Designing a nanobody against a bacterial Mut7-C RNase domain protein

This site asks one binder to handle several kinds of chemistry at once. The target, a bacterial Mut7-C RNase domain-containing protein, presents a β-strand with nonpolar side chains, a run of acidic loop residues ending in an arginine, and a helix that is part charged and part greasy. Any polar group the binder covers gives up water and needs a partner in return. All structures and binding outcomes here are computed predictions, and none comes from an assay.

Target sequence: MRVTIIAMKSKPRFLADAMLGKLSTWLRILGWDAEYVKGRPTEELLEKAKEEDRILLTRRQGLEDERLVFVESEILADQLRQLEELYKILTNSEPFSRCIDCNVVLQAVDKAEVKGKVPFYTFQTQQEFSRCPRCNKIFWPGSHHTAMLRKIKGLKES

Starting nanobody: QVQLQESGGGLVQPGGSLRLSCAASGRIYSNLAMSWFRQAPGKEREFVAVASRSGGRTFYADSVQGRFTVSRDDAKNTVYLQMNSLKPEDTAVYYCAILRLLGSVLEPLYWGQGTQVTVSA

This is the structural model for those sequences.
């Protein structure tokens, strides 16, 4: 374990247990590498987190470790505030940069390449599109996620 | 969000002792480390000691190993630095810091304002 006096530019990576599926999805929407694992004991998840250099997020008590964050609230907004304090997940977010299903970085694609592959209204109104290299889904800043992101960014200010 | 206030600094003769305290106002999550750094005039701030997470291990810079002891009182959100066998080279402003683990490195999250320690004959 090493100590530094300045914050390095390393990005946090997360591992969320079964109780935190919604949180893991929103971390991905915000652009963070977040793995979601169900059906495993907390001790096993902690070892996986250590091996993969991830921060274990859990609501289970009984274990303590520097890599283990006990997520104190069941309410998503409070969970995001806790992670904002610890890891600046809202401040340093890169929304819409990561596939919410596959947890991989999205690739930009030319608008011409998605013609006929997205709803007509979406094609007419959106200028920037991305594709997941694993599942090939097309992503864009949709009104649903954009509205929720505004609510979530407001959480920093309260 | 967390404010840190150091105290206990002062002037001491070589060979003497001082005890520094740092109280945190606000939430300190249990996985966070509490630590001490110092900065001598004209030099870069350097690590001194850390008490890792609540109930965790302690680590020291080589230059203070065996002379300084870090401890924490989690009920009071306070970290202490007991400094024995003080030398003129220990003269510095001492800073309290809260650290978080990211990768294999503890990184500063919050800094205190500092307290002056002067070791002079």
């Amino acid at each position: 374990m090493r100590v530094t006096i300045i914050a390095m530019k390393s990005k946090p990576r997360f591992l969320a247990d079964a109780m935190l599926g919604k949180l893991s999805t929103w971390l991905r929407i915000l652009g963070w590498d977040a793995e979601y694992v169900k059906g495993r004991p907390t001790e096993e998840l902690l070892e996986k987190a250590k091996e993969e250099d991830r921060i274990l997020l859990t609501r289970r008590q009984g274990l303590e470790d520097e890599r283990l964050v006990f997520v104190e609230s069941e309410i998503l907004a409070d969970q995001l505030r806790q992670l904002e304090e610890l890891y600046k997940i809202l401040t340093n977010s890169e929304p819409f940069s990561r596939c919410i299903d596959c947890n991989v970085v999205l690739q930009a694609v030319d608008k011409a390449e998605v013609k006929g592959k997205v709803p007509f209204y979406t094609f007419q109104t959106q200028q920037e599109f991305s594709r997941c290299p694993r599942c090939n889904k097309i992503f864009w800043p949709g009104s649903h996620h954009t509205a929720m992101l505004r609510k979530i960014k407001g959480l920093k200010e309260s | 969000q967390v404010q840190l206030q150091e105290s206990g600094g002062g002037l001491v003769q070589p060979g003497g002792s001082l005890r520094l305290s740092c109280a945190a106002s606000g939430r300190i999550y249990s996985n966070l480390a509490m630590s001490w750094f110092r900065q001598a005039p004209g030099k870069e701030r350097e690590f001194v000691a850390v008490a890792s997470r609540s109930g965790g291990r302690t680590f020291y810079a080589d230059s203070v190993q065996g002379r300084f002891t870090v401890s924490r009182d989690d009920a009071k959100n306070t970290v202490y630095l007991q400094m024995n066998s003080l030398k003129p080279e220990d003269t510095a402003v001492y800073y309290c810091a809260i650290l978080r683990l990211l990768g294999s490195v503890l990184e500063p999250l919050y800094w205190g304002q500092g307290t002056q320690v002067t070791v002079s004959a």

Numbering runs sequentially along each chain, with no antibody scheme. In the starting model, the nanobody's CDR1 reaches the target's helix around L86, CDR2 faces target E64 to E66, and CDR3 lies along the target's N-terminal strand and the loop after it. All changes are in the binder, and each mutant is made from the best design so far and compared with it.

1. With R100Y and P108H applied in CDR3, binding is predicted to be greatly reduced. Binder R100 hydrogen-bonds to the backbone of target L86 and leans on Y87, while binder P108 rests against target I5. The mutant has no reliable docked arrangement, so its new contacts are unknown. Tyrosine may be unable to reproduce arginine's hydrogen bond, and histidine removes proline's backbone constraint, but the two effects can't be separated.

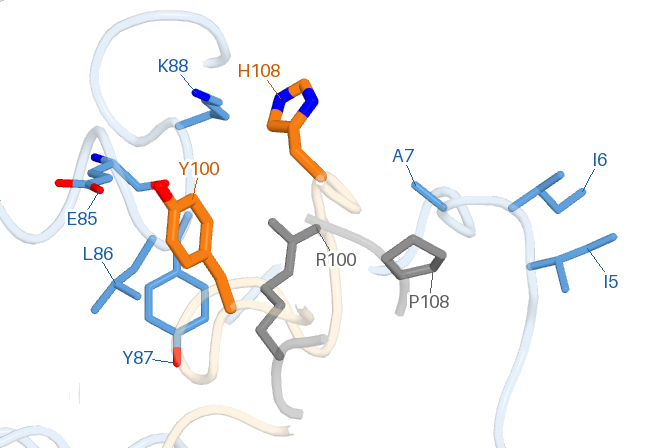
R100Y and P108H laid onto the earlier pose near target I5, L86 and Y87, with old side chains gray, new ones orange and target residues blue. Throughout, dashed lines are the polar contacts of just the one model drawn; a bond that most other predictions lack is treated as absent in the text.

2. Y29K in CDR1 plus E107Y in CDR3 comes out far worse than the best design so far in predicted binding. Binder Y29 spreads its ring across target E72, Q82, E85 and L86, and binder E107 hydrogen-bonds to the backbone of target M8. Lysine might seem a good match for those glutamates, but it lacks the broad ring, and tyrosine at 107 lacks the carboxylate. Either loss could explain why no dependable complex emerges.

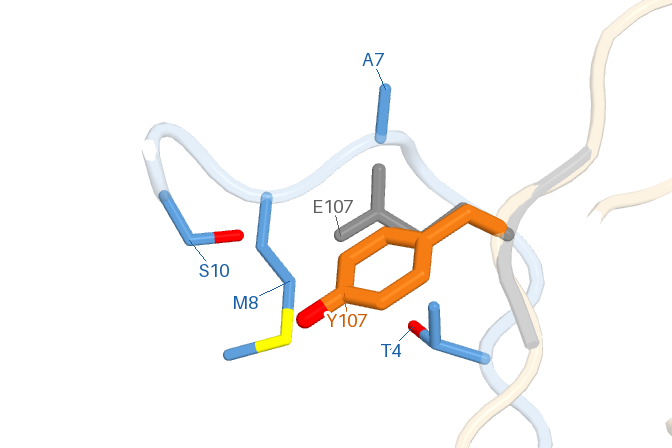
E107Y laid onto the earlier pose, beside target T4, A7, M8 and S10.

3. When L101K is applied in CDR3, the predicted hold on the target weakens sharply. Binder L101 lies against target E66 and R67, and with lysine there the binder cannot be placed with confidence. Charged residues have nonpolar stems, which leucine can cover. My inference is that a positive charge beside R67 costs more than pairing with E66 could return.

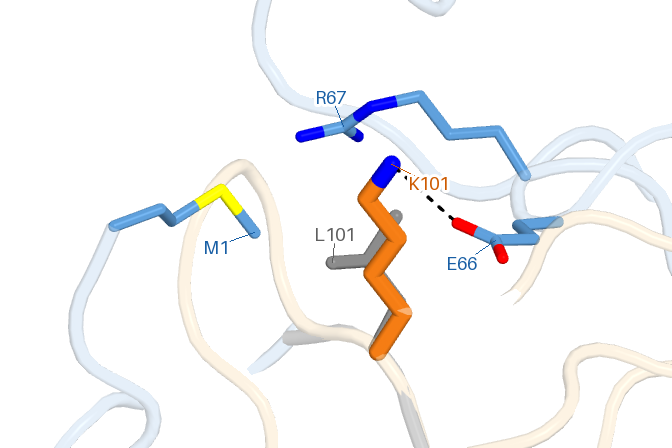
L101K with target M1, E66 and R67.

4. G56R in CDR2 points to an affinity gain in the prediction. Neither the glycine nor the arginine makes a lasting contact with the target. Elsewhere, binder S30 picks up target E64, while binder R53 stops resting against target D65 and E66. Extra positive charge near an acidic loop could help, as could a less flexible CDR2, but the contacts don't settle the reason. G56R is carried forward.

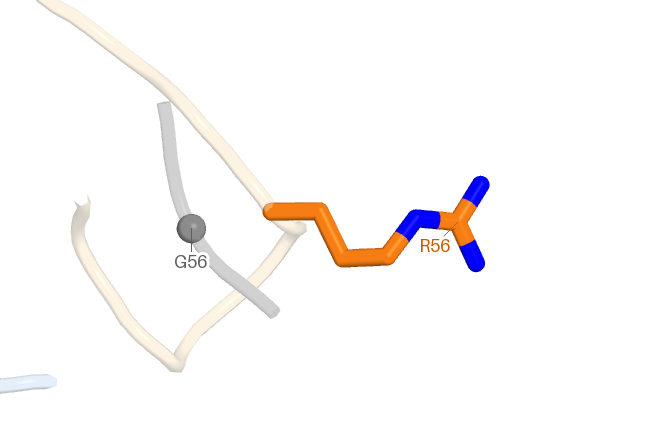
G56R, with no target residue close enough to be drawn.

5. Relative to the best design so far, S52T in CDR2 with L102G in CDR3 makes a much poorer predicted binder. Binder S52 hydrogen-bonds to target E66, and binder L102 sits against target S10 and P12. No convincing complex remains. Threonine keeps a hydroxyl whereas glycine removes the whole side chain, so L102G is the likelier suspect, though this pair alone can't show it.

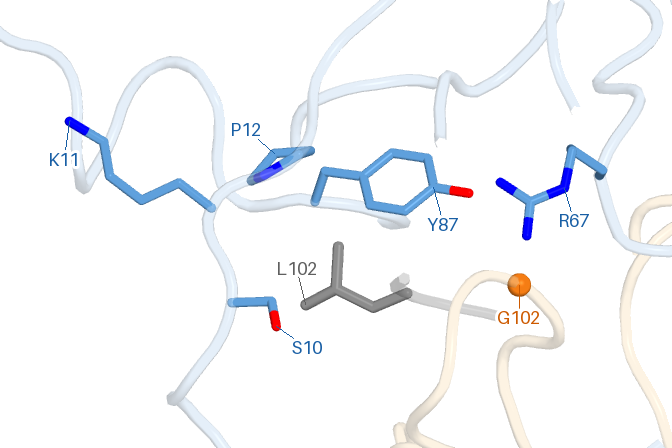
L102G laid onto the earlier pose, near target S10, P12 and Y87.

6. L32P in CDR1 is expected to impair binding severely. Binder L32 makes a leucine-to-leucine contact with target L86, and the proline mutant has no well-defined placement. Proline is shorter, lacks a backbone NH and restricts the chain, so it may both lose the contact and distort the loop.

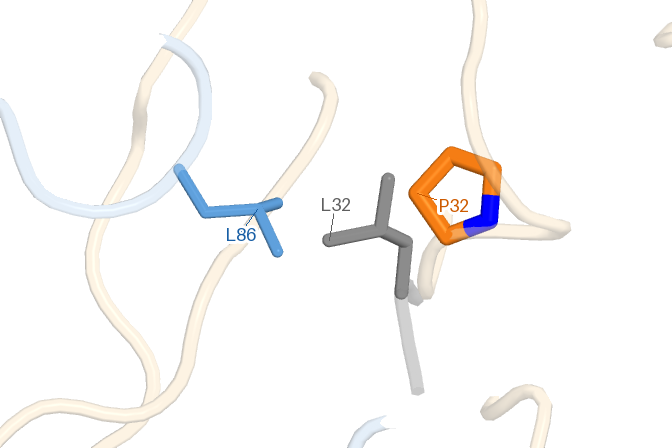
L32P beside target L86.

7. With L102G and L106A applied in CDR3, predicted binding falls a long way. Binder G102 leaves target S10 and P12 and only grazes E66. Binder L106 covers target M1 and V3 and makes a backbone hydrogen bond with R2, whereas A106 just brushes V3 and T4. The nanobody repositions, gaining contacts with target Y87 and I6 but losing the salt bridge from binder R53 to target E64. The two leucines probably help hold CDR3 in register.

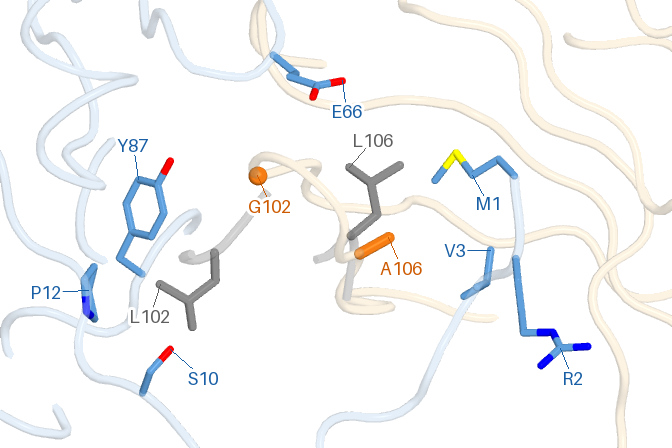
L106A and L102G with target M1, R2, V3, S10, P12 and E66.

8. Y29S plus N31Y in CDR1 is computed to be far worse than the best design so far. Binder Y29 here hydrogen-bonds to target E85 as well as covering the helix, and binder N31 touches target E66. Serine is probably too short to do tyrosine's job, and a ring at 31 may crowd the acidic loop. The mutant's docking is too uncertain to tell which matters.

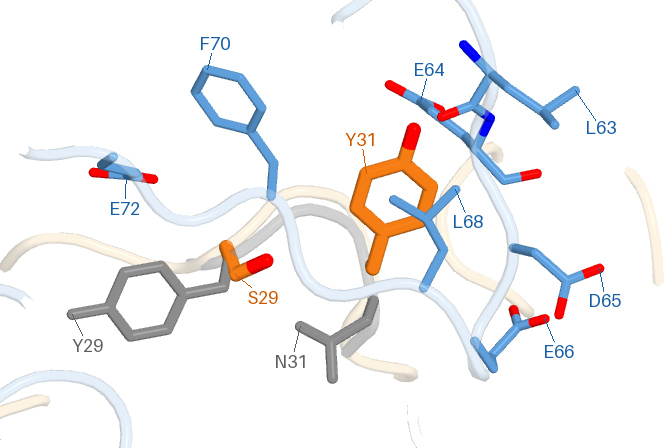
N31Y and Y29S laid onto the earlier pose, near target E64, E66, F70 and E72.

9. When R56S in CDR2 and L102G in CDR3 are applied, the modelled interaction weakens greatly. Binder R56 has no persistent target contact to lose, while L102 again gives up target S10 and P12. No trustworthy arrangement is found, and the cost of removing the arginine can't be read separately.

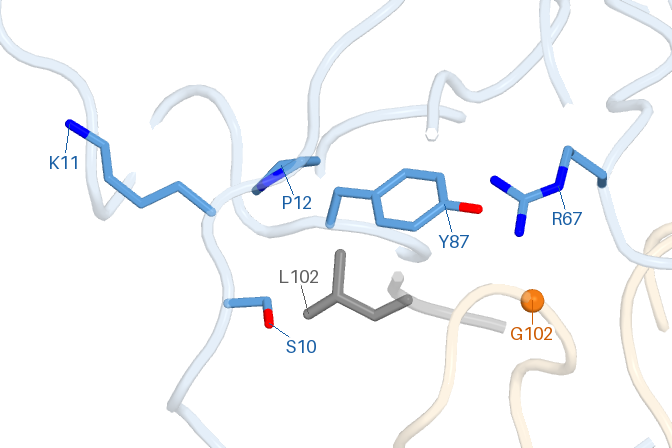
L102G laid onto the earlier pose, beside target S10, K11, P12 and R67.

10. L102G on its own signals a large loss of predicted affinity, again without a credible complex. This isolates the change shared by mutants 5, 7 and 9: it is enough by itself, so those results say little about its companions. Leucine against the ring of target P12 plausibly provides a nonpolar anchor, and glycine may also loosen CDR3.

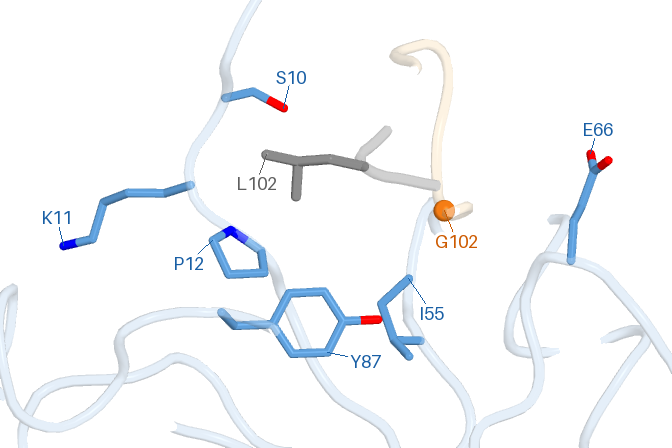
L102G with target S10, K11, P12 and Y87.

11. Relative to the best design so far, L99E in CDR3 makes a poorer predicted binder. Binder L99 contacts target V3, while E99 forms a salt bridge with target R2. Meanwhile, binder F37, F47 and L102 lose their contacts with target I5, V3 and S10, respectively. The new ion pair apparently doesn't repay the disruption of a nonpolar patch.

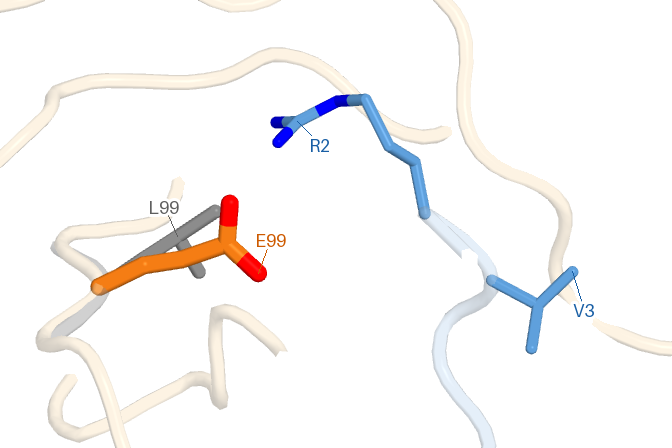
L99E beside target R2 and V3.

12. V50I with F59D, both in CDR2, is predicted to hurt binding badly. Binder V50 only skims target V3, and binder F59 lies against target M1. Aspartate swaps an aromatic partner for a charge beside that methionine, which looks costlier than isoleucine's extra carbon. That remains a guess, since the changes come together and leave no reliable complex.

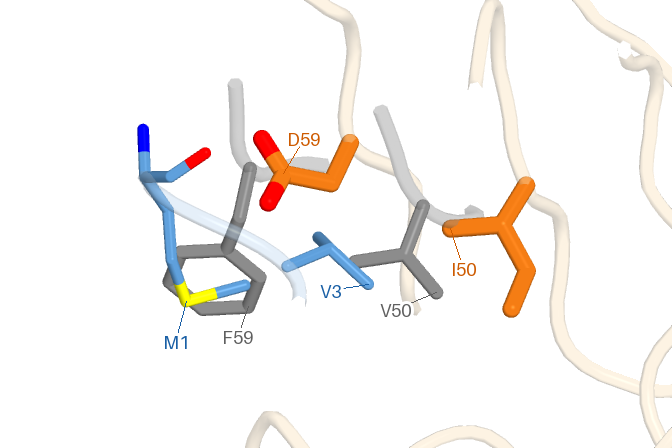
F59D and V50I with target M1 and V3.

13. With S104P applied in CDR3, binding is expected to be much reduced. Binder S104 makes only glancing contact with target R2, D53 and R67, yet the proline mutant finds no clear placement. Those light contacts don't explain the loss. The backbone may, since proline could bend CDR3 where it runs alongside the target's strand.

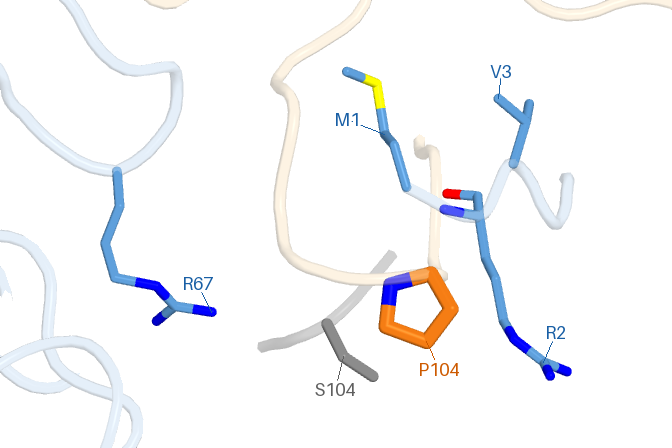
S104P laid onto the earlier pose, near target M1, R2, V3 and R67.

14. L32V in CDR1 plus S52G in CDR2 trails the best design so far by a wide margin in predicted binding. Binder L32's contact with target L86 and S52's hydrogen bond to target E66 both vanish, and neither smaller residue finds a stable partner. The binder slides: its Y29 moves from target E72 toward R81, and its R27 loses the salt bridge with E72. Reach probably matters at one or both positions.

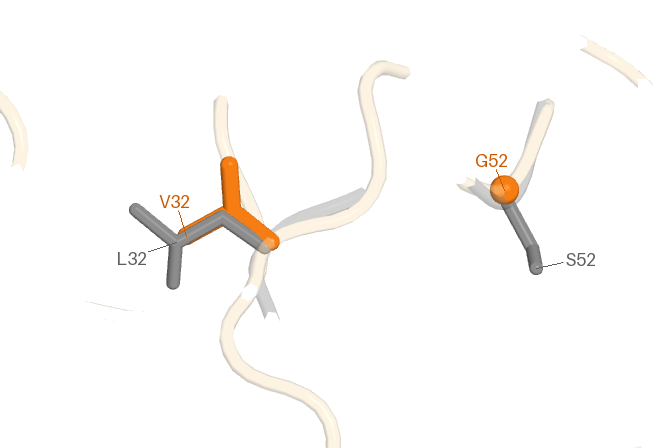
S52G and L32V, with the old binder laid onto the new pose and no target residue close enough to be drawn.

15. When R53K in CDR2 and L102E in CDR3 are applied, the predicted interaction weakens a great deal. Binder R53's salt bridge with target E64 dwindles to a faint touch from lysine. Binder E102 abandons target S10 and P12 for salt bridges with K9 and R67, but also comes near the like-charged D53. The nanobody settles differently, and its S30, N31 and L101 lose contacts with the acidic loop. As in mutant 11, new ion pairs don't seem to cover what is lost.

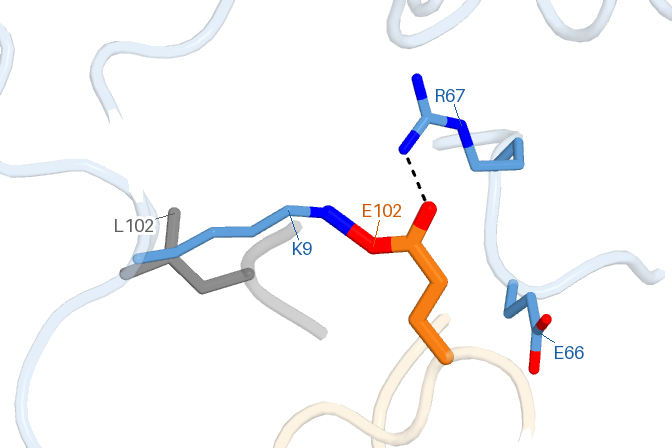
L102E with target K9, E66 and R67, the old binder laid onto the new pose.

16. S52T with S54G in CDR2 points to a gain in predicted affinity. Binder S52's hydrogen bond to target E66 becomes a packing contact from threonine. Binder S54 hydrogen-bonds to the backbone of target E64 and touches D65, whereas G54 bonds to E66 through its own backbone. Binder S104 also gains a backbone-to-backbone hydrogen bond with target R2. Glycine may let the turn fit E66 more closely, though neither change can take sole credit. Both are carried forward.

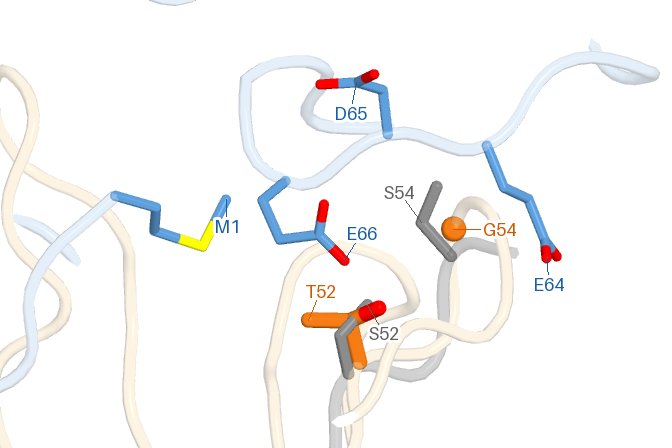
S54G and S52T with target E64, D65 and E66.

17. N31V in CDR1 with E107L in CDR3 is predicted to damage binding heavily. Binder N31 touches target E66, while binder E107 lies along target T4, A7 and M8 and hydrogen-bonds to the M8 backbone. Neither replacement side chain can hydrogen-bond, and no dependable complex results. Either could leave a polar target group covered without a partner.

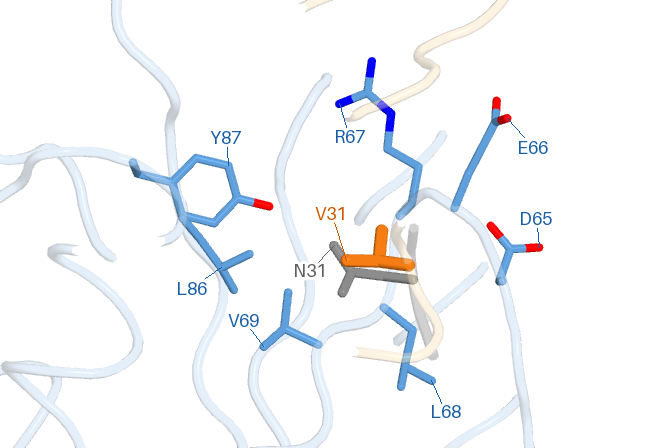
N31V near target D65, E66, R67 and L86.

The best design overall is mutant 16, which carries S52T, S54G and G56R, all in CDR2. It is predicted to bind far better than the start, with a confidently modelled interface.

Final nanobody: QVQLQESGGGLVQPGGSLRLSCAASGRIYSNLAMSWFRQAPGKEREFVAVATRGGRRTFYADSVQGRFTVSRDDAKNTVYLQMNSLKPEDTAVYYCAILRLLGSVLEPLYWGQGTQVTVSA

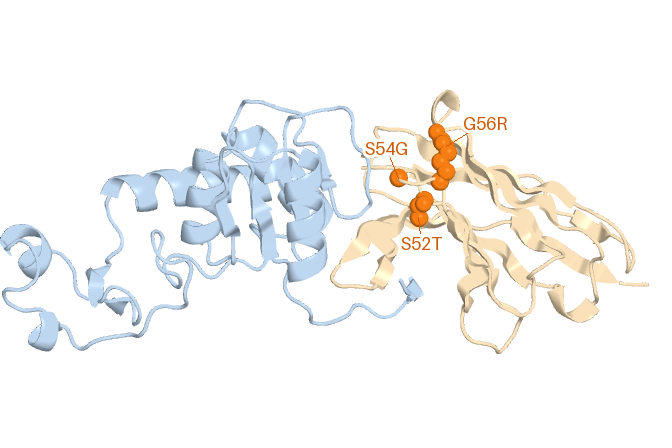
The whole final complex, with the target pale blue, the binder pale orange and side chains that differ from the start as orange spheres.

Against this target, the predictions favor a CDR3 that pairs backbone to backbone with target R2 and T4, through binder S104 and L106, and keeps its nonpolar side chains. The single changes support leucine at binder 99 against target V3, at 101 against E66 and R67, and at 102 against S10 and P12. Framework F37, F47 and W111 add aromatic cover over target V3 and I5.

At the target's helix, they favor leucine at binder 32 against L86. Binder Y29 and R100 there, and L106 and E107 along the strand and loop, also look worth keeping, though each is only changed as part of a pair. The target's acidic loop is modelled best with binder R53 on E64, binder R57 on E66, and a close-fitting T52 and G54, with R56 helping for reasons that remain unclear. The predictions argue against proline at binder 32 or 104, against stripping the side chain from 102, and against trading an interface leucine for a charge just because an opposite charge lies nearby.